Nanobody mutations at the Rpn1302 Pru domain

A loop phenylalanine, set beside leucine and isoleucine side chains and bordered by acidic residues, marks this site on the Pru domain of Rpn1302, the Schizosaccharomyces pombe homolog of the proteasomal ubiquitin receptor ADRM1. The binder is a 123-residue nanobody. All structures and binding effects here are computed predictions, not measurements.

Target sequence: RGKYGLVSVKAGKLQRKPGTNILQADHRKGVIYMQMASDELLHFYWKERARVSREVEDDYIIFPEEAEFIKIDECTTGRVYALKFKSSSQIHFYWMQEYSDEKDKETASLINQLIADP

Starting nanobody: DVQLVESGGGLVQPGGSLRLSCAASGFTTDTYLLGWFRQAPGKEREFIGAISWRKGKTFYAISEKGRFTISRDNSKNTLYLQMNSLRPEDTAVYYCAKFSSGSYRSVDGYDYWGQGTLVTVSS

Modelled complex:
């Protein structure tokens, strides 16, 4: 949410089933958020929403233009996005969990704007 | 060109201490992150920790128990790894690396590597 930084969105994680192109949902309720942290670097975080701790489960540092947040159109059940890094094979999959999908594209655009020019 | 050269490895007795250095050059800015990894015989490279260069914020492996300390000296462009209470299982080639993007805890996040320095912990 807004209290987490520059952008936040309710989202869960998906895991690629080894040796396949099948994505399996982690059913936990989570949040993606981004901050310019005290290290003066752009961080992309994920944590479970129910946790009271400030500890994040995932912490990715993204330098300008080094990643994209893209919709995965092959997933016909909707709302799947990937954080894909340009200089490596790193890719992380998310499914949007906001009540309505109305802002999914706007949120992805903002994430990409922050990656390009934080 | 980015170049990373580790030094300070050698033979040390169990319980001893050793400080590794990584001479870093070829950077055009100070907005980067350098990491330490190690590779024991027959194992994958293992994250030890990293430091953001400008602000000196440190990140350690979850398994790290406080025996190792990462620091840097901006005036010498040198990254350090202070290792205390060394054990035979700390025997490995130690690498410094320059972070590119993504997870700083994964080898996949790093695009430049030094050649490594061997640390042997044995009586």
């Amino acid at each position: 949410r807004g209290k987490y930084g520059l952008v936040s969105v309710k989202a869960g994680k998906l895991q690629r089933k080894p040796g396949t192109n099948i994505l399996q949902a982690d059913h936990r309720k989570g949040v993606i958020y981004m901050q310019m942290a005290s290290d003066e670097l752009l961080h992309f975080y994920w944590k479970e929403r129910a946790r009271v701790s400030r500890e994040v489960e995932d912490d990715y540092i993204i330098f300008p233009e080094e990643a994209e947040f893209i919709k995965i159109d092959e997933c016909t059940t909707g709302r799947v996005y990937a954080l894909k890094f340009k200089s490596s094979s790193q890719i992380h999959f998310y499914w949007m969990q906001e009540y309505s999908d109305e802002k999914d594209k706007e949120t992805a655009s903002l994430i990409n704007q922050l990656i390009a020019d934080p | 060109d980015v170049q990373l050269v580790e030094s300070g490895g050698g033979l040390v007795q169990p319980g001893g201490s050793l400080r590794l250095s990584c001479a870093a050059s070829g950077f055009t800015t100070d907005t980067y992150l350098l990491g330490w990894f190690r590779q024991a015989p027959g194992k994958e490279r293992e994250f030890i920790g990293a430091i953001s260069w400008r602000k000196g914020k440190t990140f350690y492996a979850i398994s790290e128990k406080g025996r190792f300390t990462i620091s840097r000296d901006n005036s010498k462009n040198t990254l350090y790894l202070q290792m205390n209470s060394l054990r035979p299982e700390d025997t490995a080639v130690y690498y410094c690396a320059k972070f590119s993007s993504g997870s700083y805890r994964s080898v996949d996040g790093y695009d430049y590597w030094g050649q490594g320095t061997l640390v042997t912990v044995s009586s």

Numbering runs sequentially along each chain, without an antibody scheme, and mutated residues always belong to the binder. At the start, CDR2 faces the target's Asp39 and Glu40, while CDR3 lies along a strand, pairing the backbone of its Gly102 with that of target Ile61.

Round 1 tries Lys55Arg + Tyr104Val. In CDR2, Lys55 rests against target Asp39 and forms a salt bridge with Glu40; in CDR3, Tyr104 covers target Asp59 and Ile61, hydrogen-bonding to the aspartate. Carrying both mutations, the binder is predicted to bind far worse than the start. Arginine keeps the salt bridge, but valine hardly reaches the strand, so losing the tyrosine's ring and hydroxyl is the likelier cause.

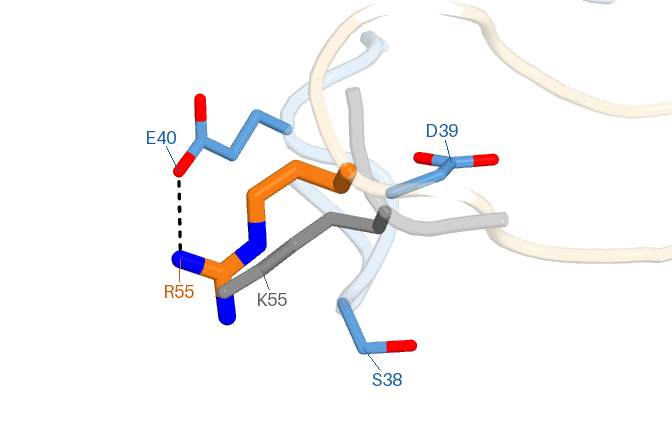
Lys55Arg beside target Ser38, Asp39 and Glu40, with the old side chain gray, the new one orange and target residues blue. Throughout, dashed lines are the polar contacts of just the one model drawn; only those that persist from model to model count as bonds in the text.

Round 2 makes Arg54Ser + Lys55Arg, changing two CDR2 residues that form salt bridges with target Glu40. For this pair, predicted binding is lower. Arg55 keeps its bridge, whereas Ser54 only grazes the acidic loop. The lost positive charge probably matters, though the two mutations cannot be separated.

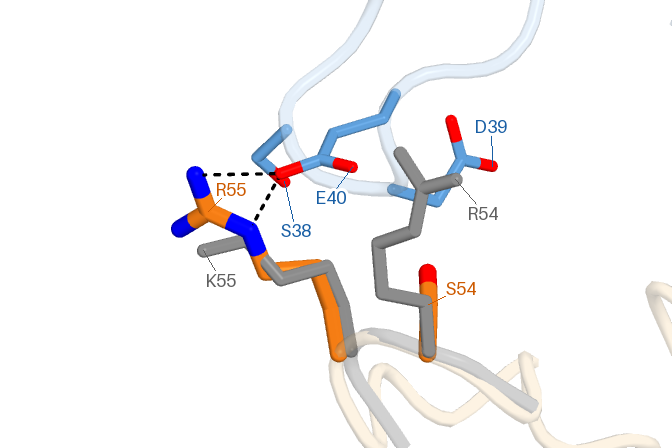
Arg54Ser + Lys55Arg with target Ser38, Asp39 and Glu40.

Round 3 puts Phe99Met + Ser100Met into CDR3. Phe99 lies against target Ile61 and Phe63, and Ser100 hydrogen-bonds to target Ser87. Modelled binding improves, and both mutations are carried forward. Met99 keeps the same hydrophobic partners, while Met100 spreads over target Ser87 and Ser88. The binder's Ser101 also gains contact with target Ile62 and hydrogen bonds to Glu66 and the Phe63 backbone. Flexible methionines may let the loop settle more closely, but neither can be credited alone.

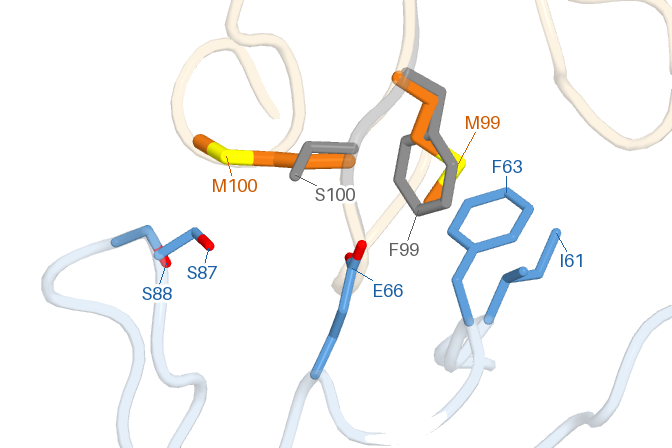
Phe99Met + Ser100Met with target Ile61, Phe63, Glu66, Ser87 and Ser88.

Round 4 tests Lys55Tyr + Ser101Val. Lys55 pairs with target Glu40, and Ser101 sits among target Ile62, Glu66 and Phe85, hydrogen-bonding to Phe63, Glu66 and Gln90. With these mutations, the binder is expected to bind far worse than the best design so far. No reliable bound arrangement emerges, so there are no new contacts to interpret. Removing both a charge and a well-connected hydroxyl could plausibly unseat it.

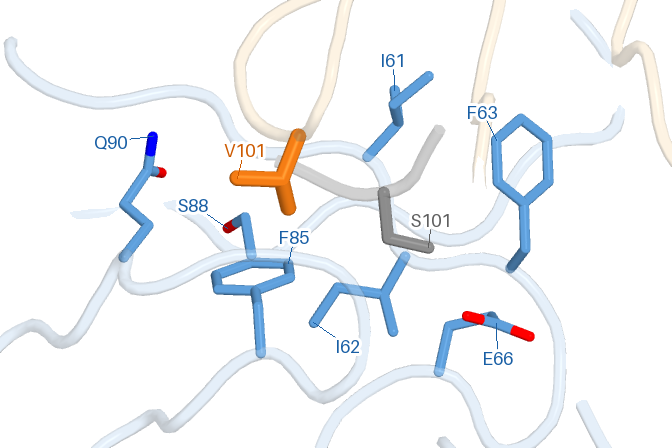
Ser101Val with target Ile62, Phe63, Glu66, Phe85 and Gln90.

Round 5 combines Thr31Tyr + Asp108Gln. Thr31 in CDR1 brushes target Leu41 and Phe63, while Asp108 in CDR3 touches target Gln90 and bonds to it through its own backbone. For this combination, computed binding is steady, and neither mutation is kept. Tyr31 stays peripheral, and Gln108 preserves the backbone bond, which suggests the acidic group is dispensable. The binder's Arg54 loses its salt bridge without evident net cost.

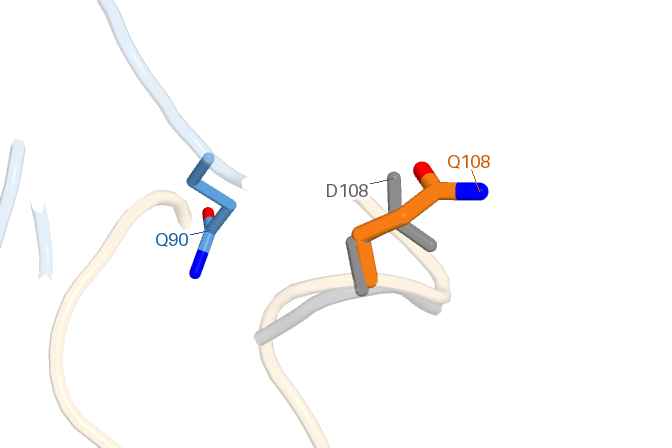
Asp108Gln beside target Gln90.

Round 6 makes Leu33Ile in CDR1, where leucine only skims target Leu41, Ile61 and Phe63. Predicted binding improves, and Ile33 joins the two methionines. It now rests against all three hydrophobic residues. The side chains are the same size, so branching nearer the backbone apparently gives a better fit to this patch.

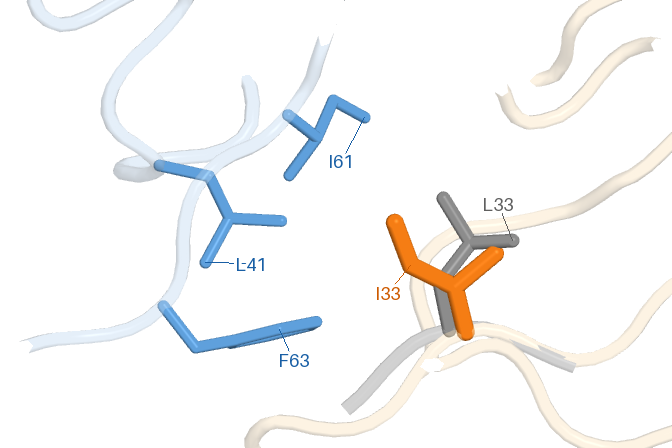
Leu33Ile with target Leu41, Ile61 and Phe63.

Round 7 tries Ile33Leu + Lys57Tyr. Ile33 covers that patch, and Lys57 in CDR2 hydrogen-bonds to target Ser38 and touches Asp39. Carrying this pair, the binder is predicted to bind like the best design so far, which stays unchanged. Leu33 retains target Ile61 and Phe63, and Tyr57 hydrogen-bonds to target Glu40, while the binder's Arg54 and Lys55 lose contacts with the acidic loop. Added packing by its Thr31 and Phe59 may help balance those losses.

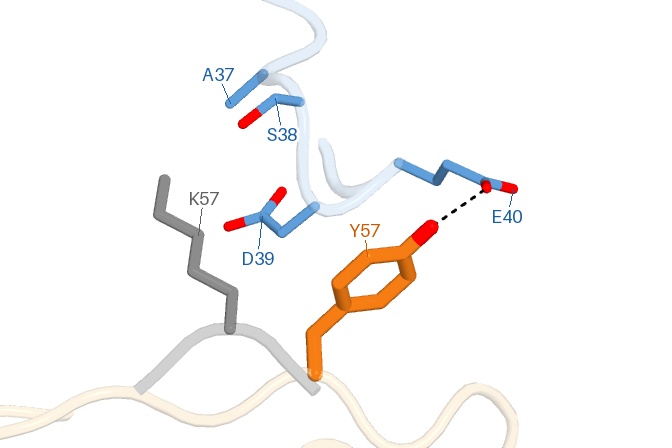
Lys57Tyr with target Ala37, Ser38, Asp39 and Glu40.

Round 8 tests Lys57Tyr + Ser101Asn, replacing the lysine beside target Ser38 and the serine bonded to target Phe63 and Glu66. For these mutations, predicted binding is much lower. Tyr57 bonds to the backbone of target Ser38. Asn101 finds hydrogen bonds to target Glu66 and Ser88 but gives up Ile62 and the Phe63 backbone. Since Tyr57 appeared in a tolerated pair, suspicion falls on asparagine, which may be too large to reproduce serine's geometry.

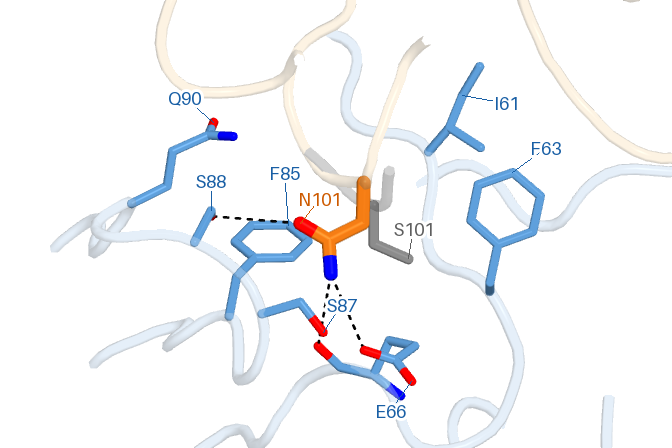
Ser101Asn with target Phe63, Glu66, Phe85, Ser88 and Gln90.

Round 9 takes Ser101Val alone, changing the serine lodged among target Ile62, Phe63 and Glu66. Modelled binding deteriorates sharply. Valine still touches target Glu66 and Phe85, but loses the Ile62 contact and the hydrogen bonds to Phe63 and Glu66. The binder's Ile33, Lys57 and Met100 also shed contacts. This spot seems to need a side chain that is both small and able to donate a hydrogen bond.

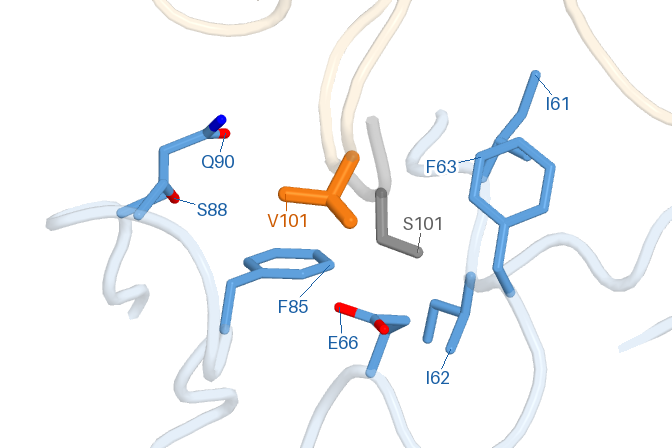
Ser101Val among target Ile61, Ile62, Phe63, Glu66 and Phe85.

Round 10 places Ser52Tyr + Arg54Leu in CDR2. Ser52 scarcely reaches target Asp39, and Arg54 pairs with target Glu40. With both changes, the binder is expected to bind worse than the best design so far. Tyr52 reaches target Leu41 and Phe63, but Leu54 finds no lasting partner, and the binder's Ile33 and Lys55 lose packing. The new ring may compete with Ile33, and, as in round 2, removing the arginine's charge probably costs something.

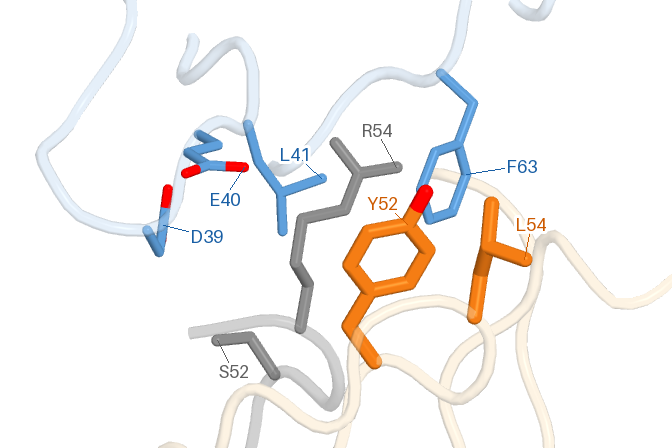
Ser52Tyr + Arg54Leu with target Asp39, Glu40, Leu41 and Phe63.

Round 11 makes Tyr32Phe + Gly109Ser. Tyr32 in CDR1 has no consistent target contact, and Gly109 in CDR3 just grazes target Gln90. For this pair, computed binding is higher, and both are carried forward. Ser109 hydrogen-bonds to Gln90, which gives up its bonds to the binder's backbone at Ser101 and Ser103, while Phe32 lightly touches target Phe63. The new hydroxyl may be a better partner for the glutamine, but either mutation could be responsible.

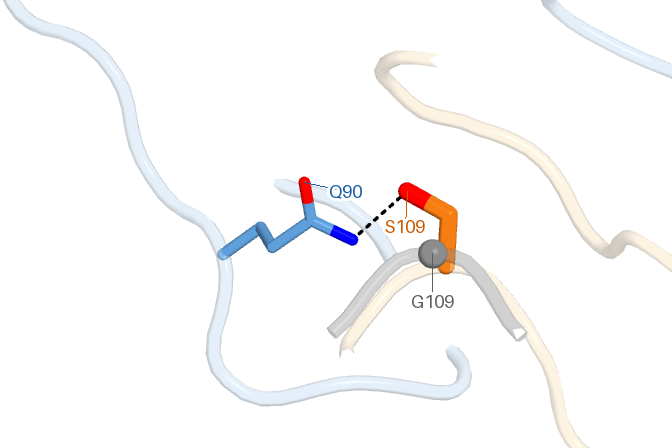
Gly109Ser beside target Gln90.

Round 12 tries Ser103Tyr + Asp108Tyr in CDR3. Ser103 lies against target Tyr60, and Asp108 makes its backbone bond to target Gln90. Predicted binding deteriorates. Tyr103 gains no new partner, Tyr108 loses the bond, and contacts made by the binder's Lys57 and Phe59 slip. Two bulky rings may shift how the whole nanobody sits.

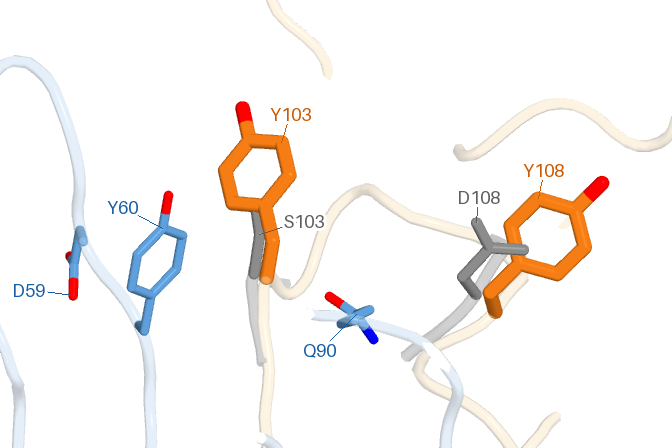
Ser103Tyr + Asp108Tyr with target Asp59, Tyr60 and Gln90.

Round 13 combines Ser101Ile + Tyr104His. Ser101 bonds to target Phe63 and Glu66, and Tyr104 covers target Asp59 and Ile61. Carrying these mutations, the binder is predicted to bind far worse than the best design so far. Its placement is too uncertain to assign contacts. Isoleucine probably shares valine's difficulty at position 101, being branched and lacking a hydroxyl, and the smaller histidine ring may add to the loss.

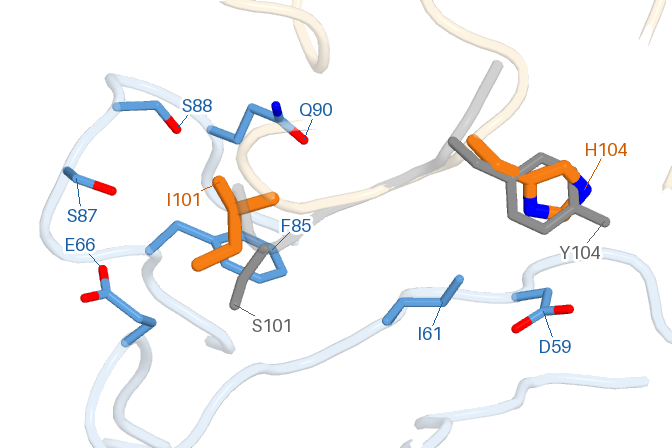
Ser101Ile + Tyr104His with target Asp59, Ile61, Glu66 and Phe85.

Round 14 tests Thr31Ile, where threonine sits at the fringe of target Leu41 and Phe63. For this mutation, modelled binding is steady, and threonine stays. Isoleucine makes the same glancing contacts, probably too distant for its hydrophobicity to help. The binder's Lys57 and Phe59 lose the same contacts as in round 12, so those losses alone seem unlikely to explain that earlier decline.

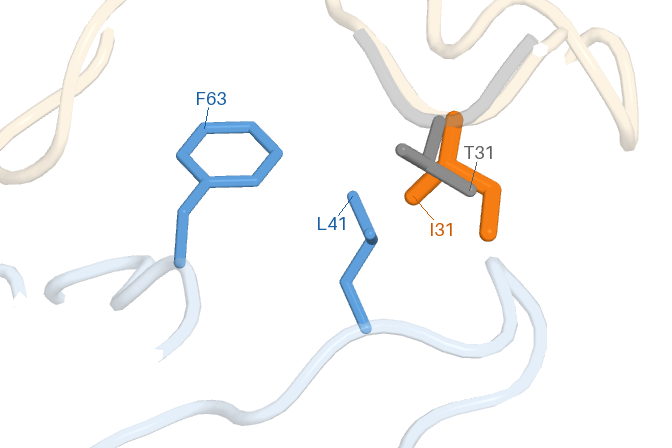
Thr31Ile with target Leu41 and Phe63.

Round 15 takes Lys55Tyr alone, replacing the lysine that lies across target Asp39 and Glu40. Computed binding deteriorates greatly. Tyrosine hydrogen-bonds to Glu40 and touches target Leu41, but the salt bridges from binder positions 54 and 55 both disappear, and Ile33 loses target Leu41 and Phe63. A neutral ring appears to replace the charge poorly and may also crowd the hydrophobic patch.

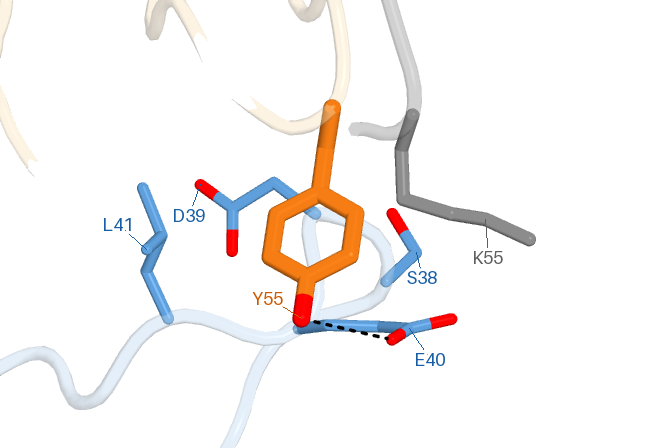
Lys55Tyr with target Ser38, Asp39, Glu40 and Leu41.

Round 16 makes Asp108Leu, where aspartate touches target Gln90 and bonds to it through the backbone. With leucine, the binder is expected to bind like the best design so far, and the mutation is not kept. Leu108 retains the packing but loses the bond, while the binder's Ser101 regains a backbone bond to Gln90 and loses contact with target Ile62. The glutamine seems able to trade partners.

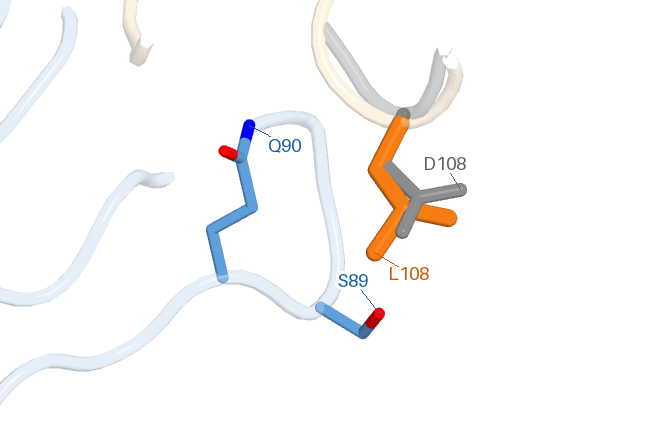
Asp108Leu with target Ser89 and Gln90.

Round 17 tries Lys55Arg + Lys57Ser. Lys55 pairs with target Glu40, while Lys57 now forms a salt bridge with target Asp39 alongside its bond to Ser38. Predicted binding remains comparable, and both lysines stay. Arg55 preserves its bridge, whereas Ser57 nearly loses touch with the loop. This suggests that charge matters more at 55 than at 57, and that the declines in rounds 1 and 2 came mainly from Tyr104Val and Arg54Ser.

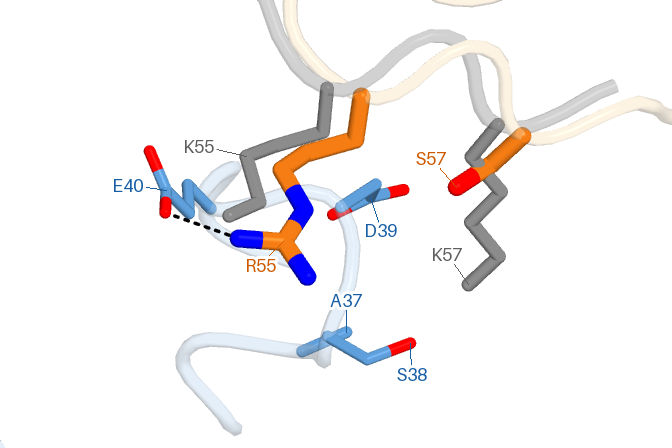
Lys55Arg + Lys57Ser with target Ala37, Ser38, Asp39 and Glu40.

The best design overall comes from round 11 and carries Tyr32Phe + Leu33Ile + Phe99Met + Ser100Met + Gly109Ser. It is predicted to bind far better than the start, with a confidently modelled interface.

Final sequence: DVQLVESGGGLVQPGGSLRLSCAASGFTTDTFILGWFRQAPGKEREFIGAISWRKGKTFYAISEKGRFTISRDNSKNTLYLQMNSLRPEDTAVYYCAKMMSGSYRSVDSYDYWGQGTLVTVSS

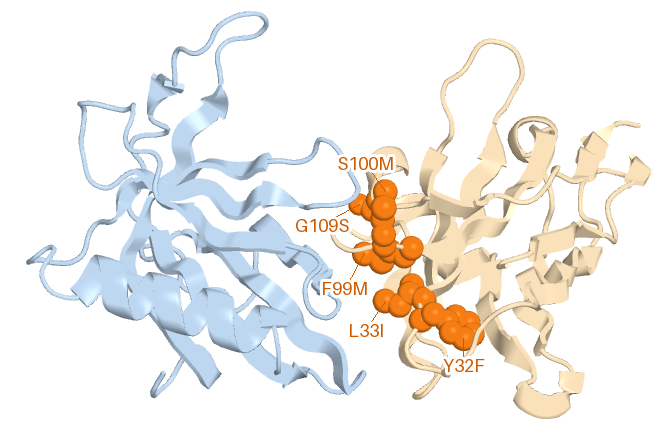
The whole final complex, with the target pale blue, the binder pale orange and side chains that differ from the start as orange spheres.

The predictions favor a CDR3 that lies closely along the target's strand, with Gly102 paired to the backbone of target Ile61 and, probably, a tyrosine at 104 over target Asp59 and Ile61. The clearest preference is for a small hydroxyl side chain at 101, where serine bonds to target Glu66 and the Phe63 backbone. Every variant replacing it has much weaker predicted binding, though only valine was tried alone.

At the target's acidic loop, they favor positive charges facing Glu40: arginine at binder position 54, and lysine or apparently arginine at 55. Isoleucine at 33 suits the target's Leu41, Ile61 and Phe63 patch. Methionines at 99 and 100 are favored as a pair, as is Phe32 with a Ser109 that reaches target Gln90. Binder positions 31, 57 and 108 are more forgiving. The changes to avoid, on these predictions, are enlarging 101, removing the charge at 54 or 55, shrinking 104, and putting tyrosines at both 103 and 108.